Target, the PHP domain protein from Sutterellaceae: MRIDLHVHSSASDGVFSPAEVVRKAHANGVEVLALTDHDTVSGLKEARKEAEKLGMRFIDGVELSVSWGGRTIHVVSLGPKKFEPYRELSEKLSKQRDLRARTIASKFDAMGIYNTYEQALELAGNGLNLSRRHFALALVQRGTVGTEDEAFEKYLRDEGPAFVKTQWMTLPEAMRFIRETEGVAVVAHPGRYNFAAPLTTIDLLEEFKALGGDAIEVTTGSHFEAENERYTRVALNMGFLASTGSDFHGCKPGRPEPGLQEPLPDYLPTVLDLLKDR

Starting minibinder: MREEDLEELAERLHIEFTRYKRKRRERGEPPPDPEESLKYLLKVFYGWMDQNFGYEDEDGYDWESLLR

A model of the two together, with the target as the first chain:
Amino acid sequence: MRIDLHVHSSASDGVFSPAEVVRKAHANGVEVLALTDHDTVSGLKEARKEAEKLGMRFIDGVELSVSWGGRTIHVVSLGPKKFEPYRELSEKLSKQRDLRARTIASKFDAMGIYNTYEQALELAGNGLNLSRRHFALALVQRGTVGTEDEAFEKYLRDEGPAFVKTQWMTLPEAMRFIRETEGVAVVAHPGRYNFAAPLTTIDLLEEFKALGGDAIEVTTGSHFEAENERYTRVALNMGFLASTGSDFHGCKPGRPEPGLQEPLPDYLPTVLDLLKDR
Amino acid sequence: MREEDLEELAERLHIEFTRYKRKRRERGEPPPDPEESLKYLLKVFYGWMDQNFGYEDEDGYDWESLLR
Repeated sequence: MRIDLHVHSSASDGVFSPAEVVRKAHANGVEVLALTDHDTVSGLKEARKEAEKLGMRFIDGVELSVSWGGRTIHVVSLGPKKFEPYRELSEKLSKQRDLRARTIASKFDAMGIYNTYEQALELAGNGLNLSRRHFALALVQRGTVGTEDEAFEKYLRDEGPAFVKTQWMTLPEAMRFIRETEGVAVVAHPGRYNFAAPLTTIDLLEEFKALGGDAIEVTTGSHFEAENERYTRVALNMGFLASTGSDFHGCKPGRPEPGLQEPLPDYLPTVLDLLKDR
Repeated sequence: MREEDLEELAERLHIEFTRYKRKRRERGEPPPDPEESLKYLLKVFYGWMDQNFGYEDEDGYDWESLLR
């Protein structure tokens, strides 16, 4: 059985529409798909409609952004049954992103680089989802730097003079949100996190399990093979169900298309065991 | 992009390629030929660059422009 429980669409940061992602998954032989856009459920209706048209099993999903250990981590909610809380979450996150962007602009003002918020907003088009890239593009457009790489190197890189850390909900808050919406919780791509000593990803997973966490991603397009092997053992040792997904955002060299990530080992219990009625 | 980023990339390439060769040997497969080796290294390169500099939620940048 080919499954993909982690894909992105244009509802968040993916290149293709929800329906296009479903069609790509179907063309690759995916039998069970979950659409898991960042912090939104807005793409689910379109994706489900296309999956039903194609006779593909579709599971509703969302990838929640979570602050833990001074870093951003992601917890996927699979099969939520209540969607109204996501409107409030979306409003809160939009406000937080705008506050972050205004703070970035304030840091540029302190350096004598003015009007960066307005310039970044113009480059974002219709969105209020301003990011570091929009500021980098603004700096290139105004000639302050020659390239986006220079903008990040000089100003916007992690810990740079214009960097502002995004504040997300805490892990306990995220787990409560998932339970309130009746989803199944999955820590996404645990091999990608790099915490400052003495914190480790195992510390994260211990807290996640203590909070009632159900599963971890074992094989994912966002792991190298070494991490896939490591988290196979971690899932067994800690008693997690295994999840898997491509983490597809668009067609890129060396990245799997939907369903084409390394398959789960046959002997792992899967998160689908909790999703039979979804 | 900083020199320390490039050193981390070089280390990642080494680790992943060493593992790739070991896994093939454990499966009884011949060592990868030059074409197979380059394809694998490019896969690791693009994956690493995308994870560290890509513009997911537009919060990174167009790192591919450095190759043009």

All structures and effects on binding described here were computed, and none has been tested by experiment.

## Variant 1: E58T

The binder's loop residue E58 only grazed target S131. Taken on its own, E58T appeared to disfavor binding in the model, and the starting design was kept. T58 could not be placed reliably, so its contacts offered no explanation.

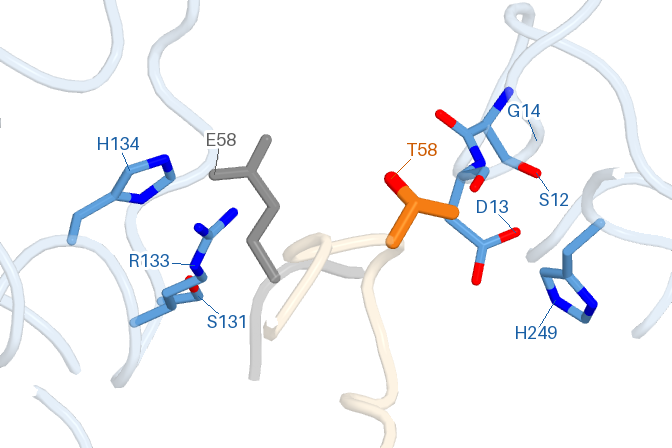
E58T laid onto the earlier pose near target S131 and R133, with the old side chain gray, the new one orange and target residues blue. Here and below, any dashes link polar atoms that lie close in one sampled model; the text goes by what most predictions agree on, which may be fewer bonds.

## Variant 2: G47L

G47, in the binder's second helix, made marginal contact with target F224 and R255. As a result of G47L, predicted affinity was gained, and this became the best design so far. L47 packed against target S222, H223 and F224, probably filling space that glycine had left empty. Elsewhere, binder E16, R22 and K23 gained contacts, while M1 and R2 lost polar ones.

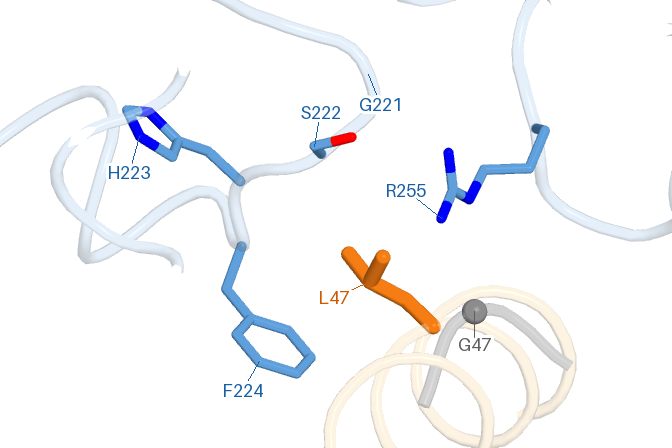
G47L beside target S222, H223 and F224.

## Variant 3: K23H/Y55K/E56N

K23, in the binder's first helix, formed salt bridges with target E225 and E262. In the loop, Y55 lay against target R132 and F152, and E56 brushed target T72, H74 and R192. The computed verdict was reduced binding, and the mutations were dropped. All three new side chains made only faint contact, and binder R12 and R19 lost salt bridges. Weaker charge pairing with the target's acidic patch was a plausible cause, though no mutation was isolated.

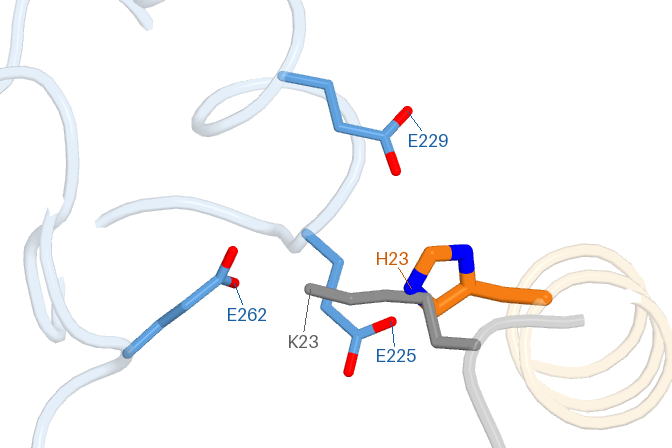
K23H near target E225, E229 and E262.

## Variant 4: Q51R/E64Q

Binder Q51, in the second helix, rested on target R192 and F224 and hydrogen-bonded to the S222 backbone. Loop residue E64 skimmed target K252 and P253. The variant gave a predicted affinity gain and became the best design so far.

R51 kept the glutamine's contacts and added a hydrogen bond to the target's G191 backbone and a salt bridge with E227, which binder R12 gave up. Q64 bonded to the backbone of target C251 and packed against P253. Arginine's reach may have outweighed repulsion from target R192, but either mutation could have supplied the gain.

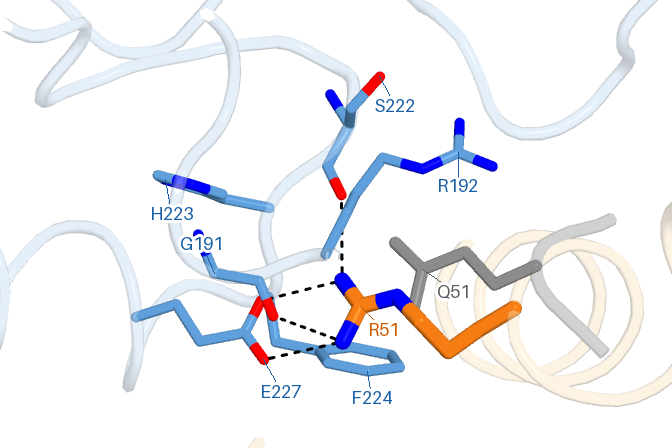
Q51R among target G191, R192, S222, F224 and E227.

## Variant 5: Y55P

The binder's loop residue Y55 leaned on target R132, F152 and R157. With Y55P in place, modeled binding stayed about level, and the variant was set aside. Proline scarcely reached the target, but binder E56 and D57 gained hydrogen bonds to target D158 and T166, respectively, perhaps offsetting the lost packing.

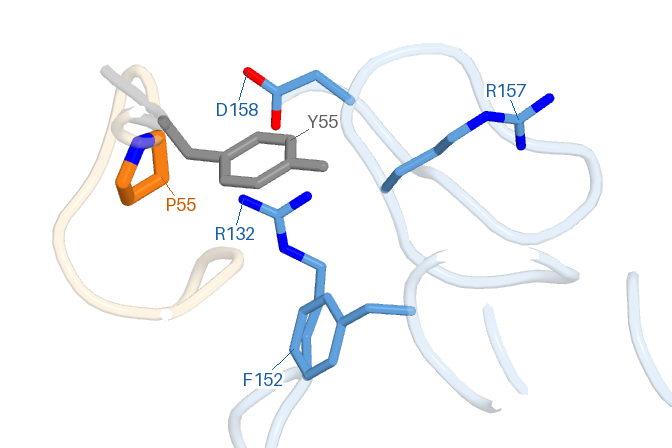
Y55P near target R132, F152, R157 and D158.

## Variant 6: Y61D/L66Y

In the binder's loop, Y61 hydrogen-bonded to target D149 and touched F152, while L66 also met target D149. Taken as a pair, the mutations appeared binding-neutral in the model and were not kept. The pose shifted, leaving D61 with little contact and Y66 against target H249, G250 and K252. The new contacts may have balanced those lost.

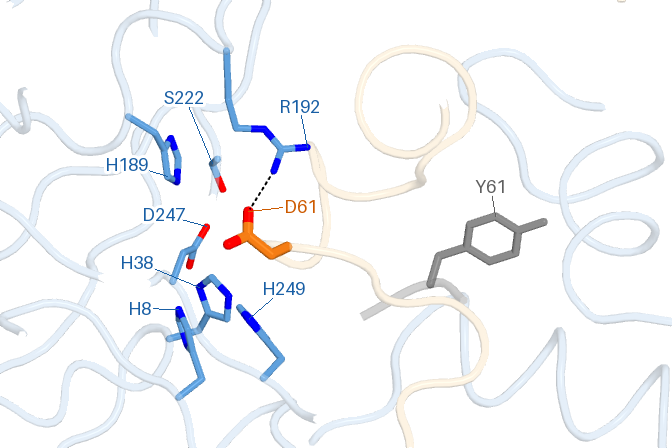
Y61D near target H38 and H249, with the old binder laid onto the new pose.

## Variant 7: Y55P/D62E

Binder Y55 contacted target R132, F152 and R157, and D62, further along the loop, sat near the like-charged target E148. Predicted affinity was neither gained nor lost as a result of Y55P/D62E, so the best design so far stood. Neither new residue held a stable contact, again suggesting that the tyrosine's packing was dispensable.

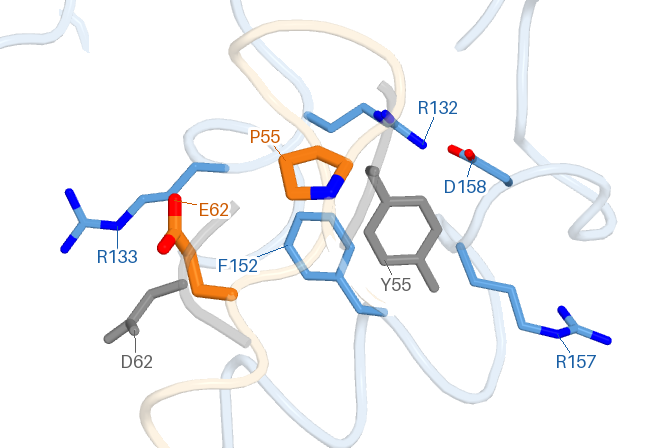
Y55P/D62E with target R132, F152 and R157.

## Variant 8: Y46F

Y46, in the binder's second helix, packed against target P253 and G254. The verdict on Y46F was essentially unchanged predicted binding, and tyrosine was retained. F46 still met target P253, so the hydroxyl probably contributed little.

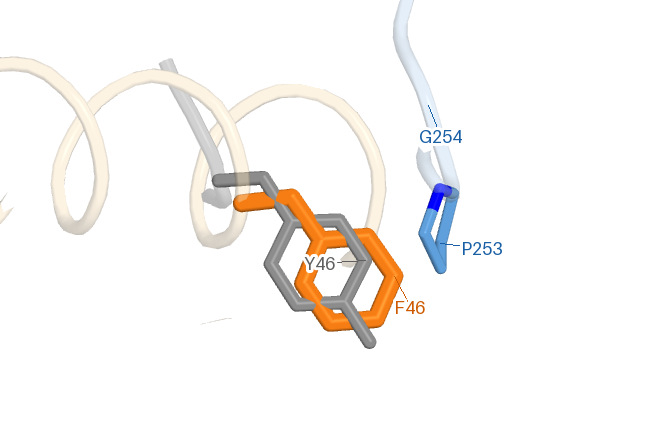
Y46F beside target P253 and G254.

## Variant 9: R19I/Y55P/E56G

Binder R19, in the first helix, lay against target E225 and A226 and formed a salt bridge with E229. In the loop, Y55 rested on target R132, F152 and R157, and E56 grazed target T72 and H74. The combination produced a predicted affinity gain and was carried forward as the best design so far.

I19 kept the packing on target E225 and A226 without the salt bridge, the P55 backbone hydrogen-bonded to target R132, and G56 made little contact. The pose shifted, bringing binder D57 against target T72 and H74 and letting binder E58 bond to T72. Since Y55P alone had been neutral, the gain seemed to need at least one other mutation. Rigid proline beside flexible glycine may have reshaped the loop, though I19 could also have contributed.

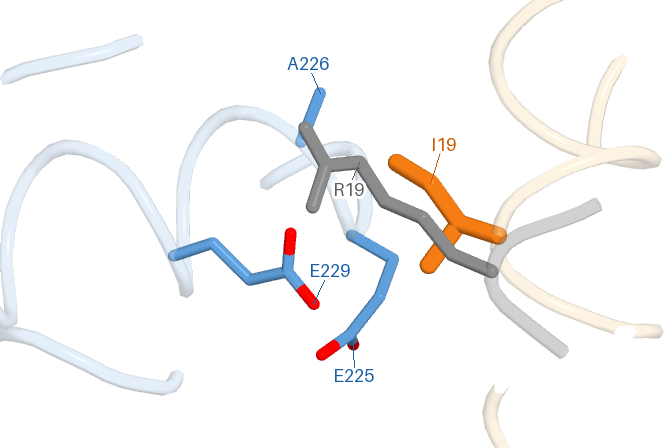
R19I beside target E225, A226 and E229.

## Variant 10: R12H/L47V

The binder's helical residues R12 and L47 both touched target F224, and L47 also reached target S222. With R12H/L47V in place, predicted binding fell sharply, and the pair was rejected. Both new residues still met F224, but V47 no longer packed against S222. A shorter, β-branched valine likely filled this space poorly, consistent with the benefit of leucine over glycine. A cost from R12H could not be excluded.

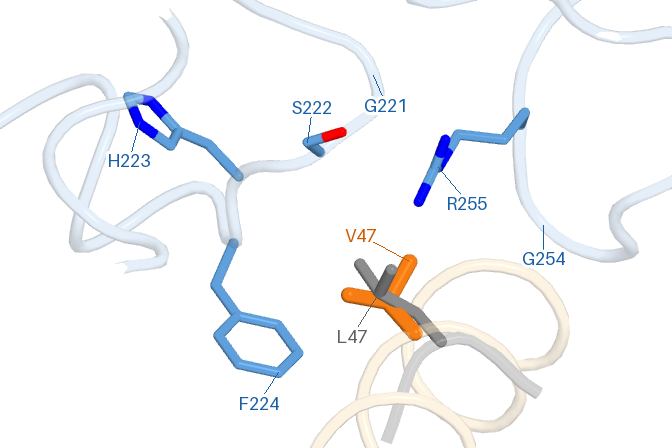
L47V near target S222, H223 and F224.

## Variant 11: D57S/L66Y

In the binder's loop, D57 contacted target T72 and H74 and paired with R192, while L66 had no lasting contact. Taken together, the mutations appeared neutral for predicted binding and were not adopted. In a shifted pose, S57 hydrogen-bonded to target H74 and Y66 met target D149. Binder Y61 traded target D13 and H38 for D149, suggesting that the loop had comparably favorable arrangements.

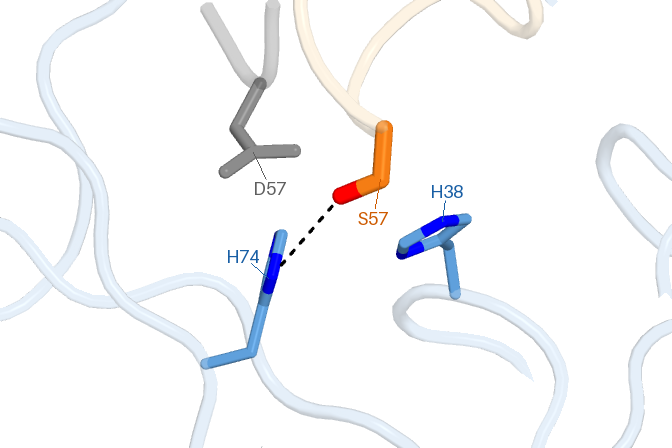
D57S near target H38 and H74, with the old binder laid onto the new pose.

## Variant 12: Q64N

The binder's loop residue Q64 now rested on target H249. Q64N brought no real gain or loss of computed affinity, and glutamine stayed. The shorter amide packed against target K252 instead, apparently an even exchange.

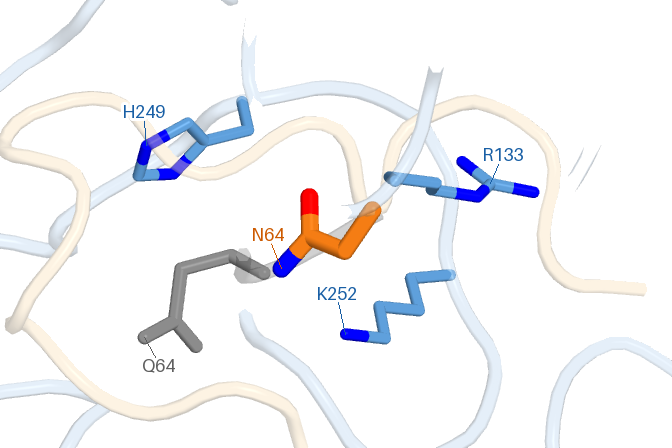
Q64N near target H249 and K252, with the old binder laid onto the new pose.

## Variant 13: F53T

F53, in the binder's second helix, only brushed target D149. The modeled verdict on F53T was about unchanged binding, and it was not kept. T53 made no consistent contact, and the ring probably had little to lose at the interface.

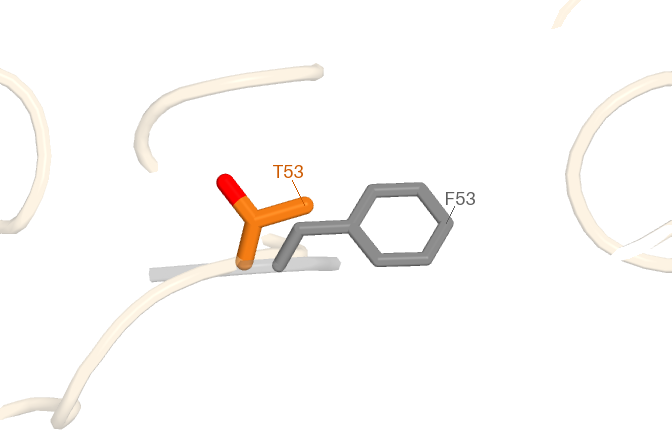
F53T, with no target residue close enough to be drawn.

## Variant 14: W48F/Q64K

Binder W48, in the second helix, lay against target F224, and loop residue Q64 against target H249. The variant came out near parity in predicted affinity and was set aside. F48 preserved the F224 contact, while K64 hardly reached target K252. A smaller aromatic ring seemed sufficient at position 48, although it was not tried alone.

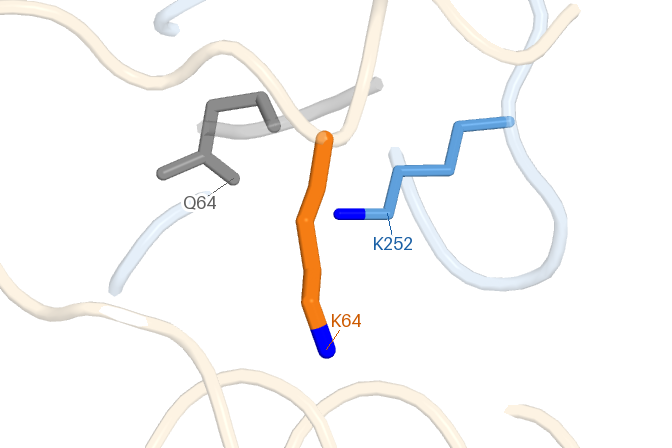
Q64K near target K252, with the old binder laid onto the new pose.

## What the predictions favor

The best design overall was variant 9, which carried G47L, Q51R/E64Q and R19I/Y55P/E56G and was predicted to bind far better than the start.

Final sequence: MREEDLEELAERLHIEFTIYKRKRRERGEPPPDPEESLKYLLKVFYLWMDRNFGPGDEDGYDWQSLLR

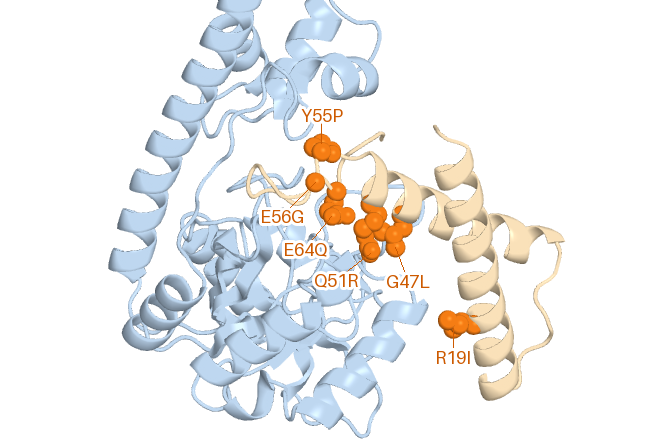
The final complex, with the target pale blue, the binder pale orange and the side chains that differ from the start as orange spheres.

In the confidently modeled final interface, binder R12, E16, V44, L47, W48 and R51 gathered around target F224. The predictions most clearly favored a leucine-sized hydrophobic side chain at binder position 47, and accepted either aromatic tried at 48. Alongside Q64, they favored arginine at 51, which reached target E227 and the nearby backbone. Binder R22 and K23 supplied positive charge for target E229, E225 and E262, whereas position 19 could be hydrophobic.

The binder's loop offered acidic side chains to the target's arginines, D57 to R192 and D59 to R100 and R132, although the first pairing appeared replaceable. P55 and G56 were favored in combination with I19, and the substitutions tried at 46, 53, 61, 62 and 66 made little net difference. The predictions argued against threonine at 58, against shortening L47 together with replacing R12, and against the combination that removed K23's salt bridges.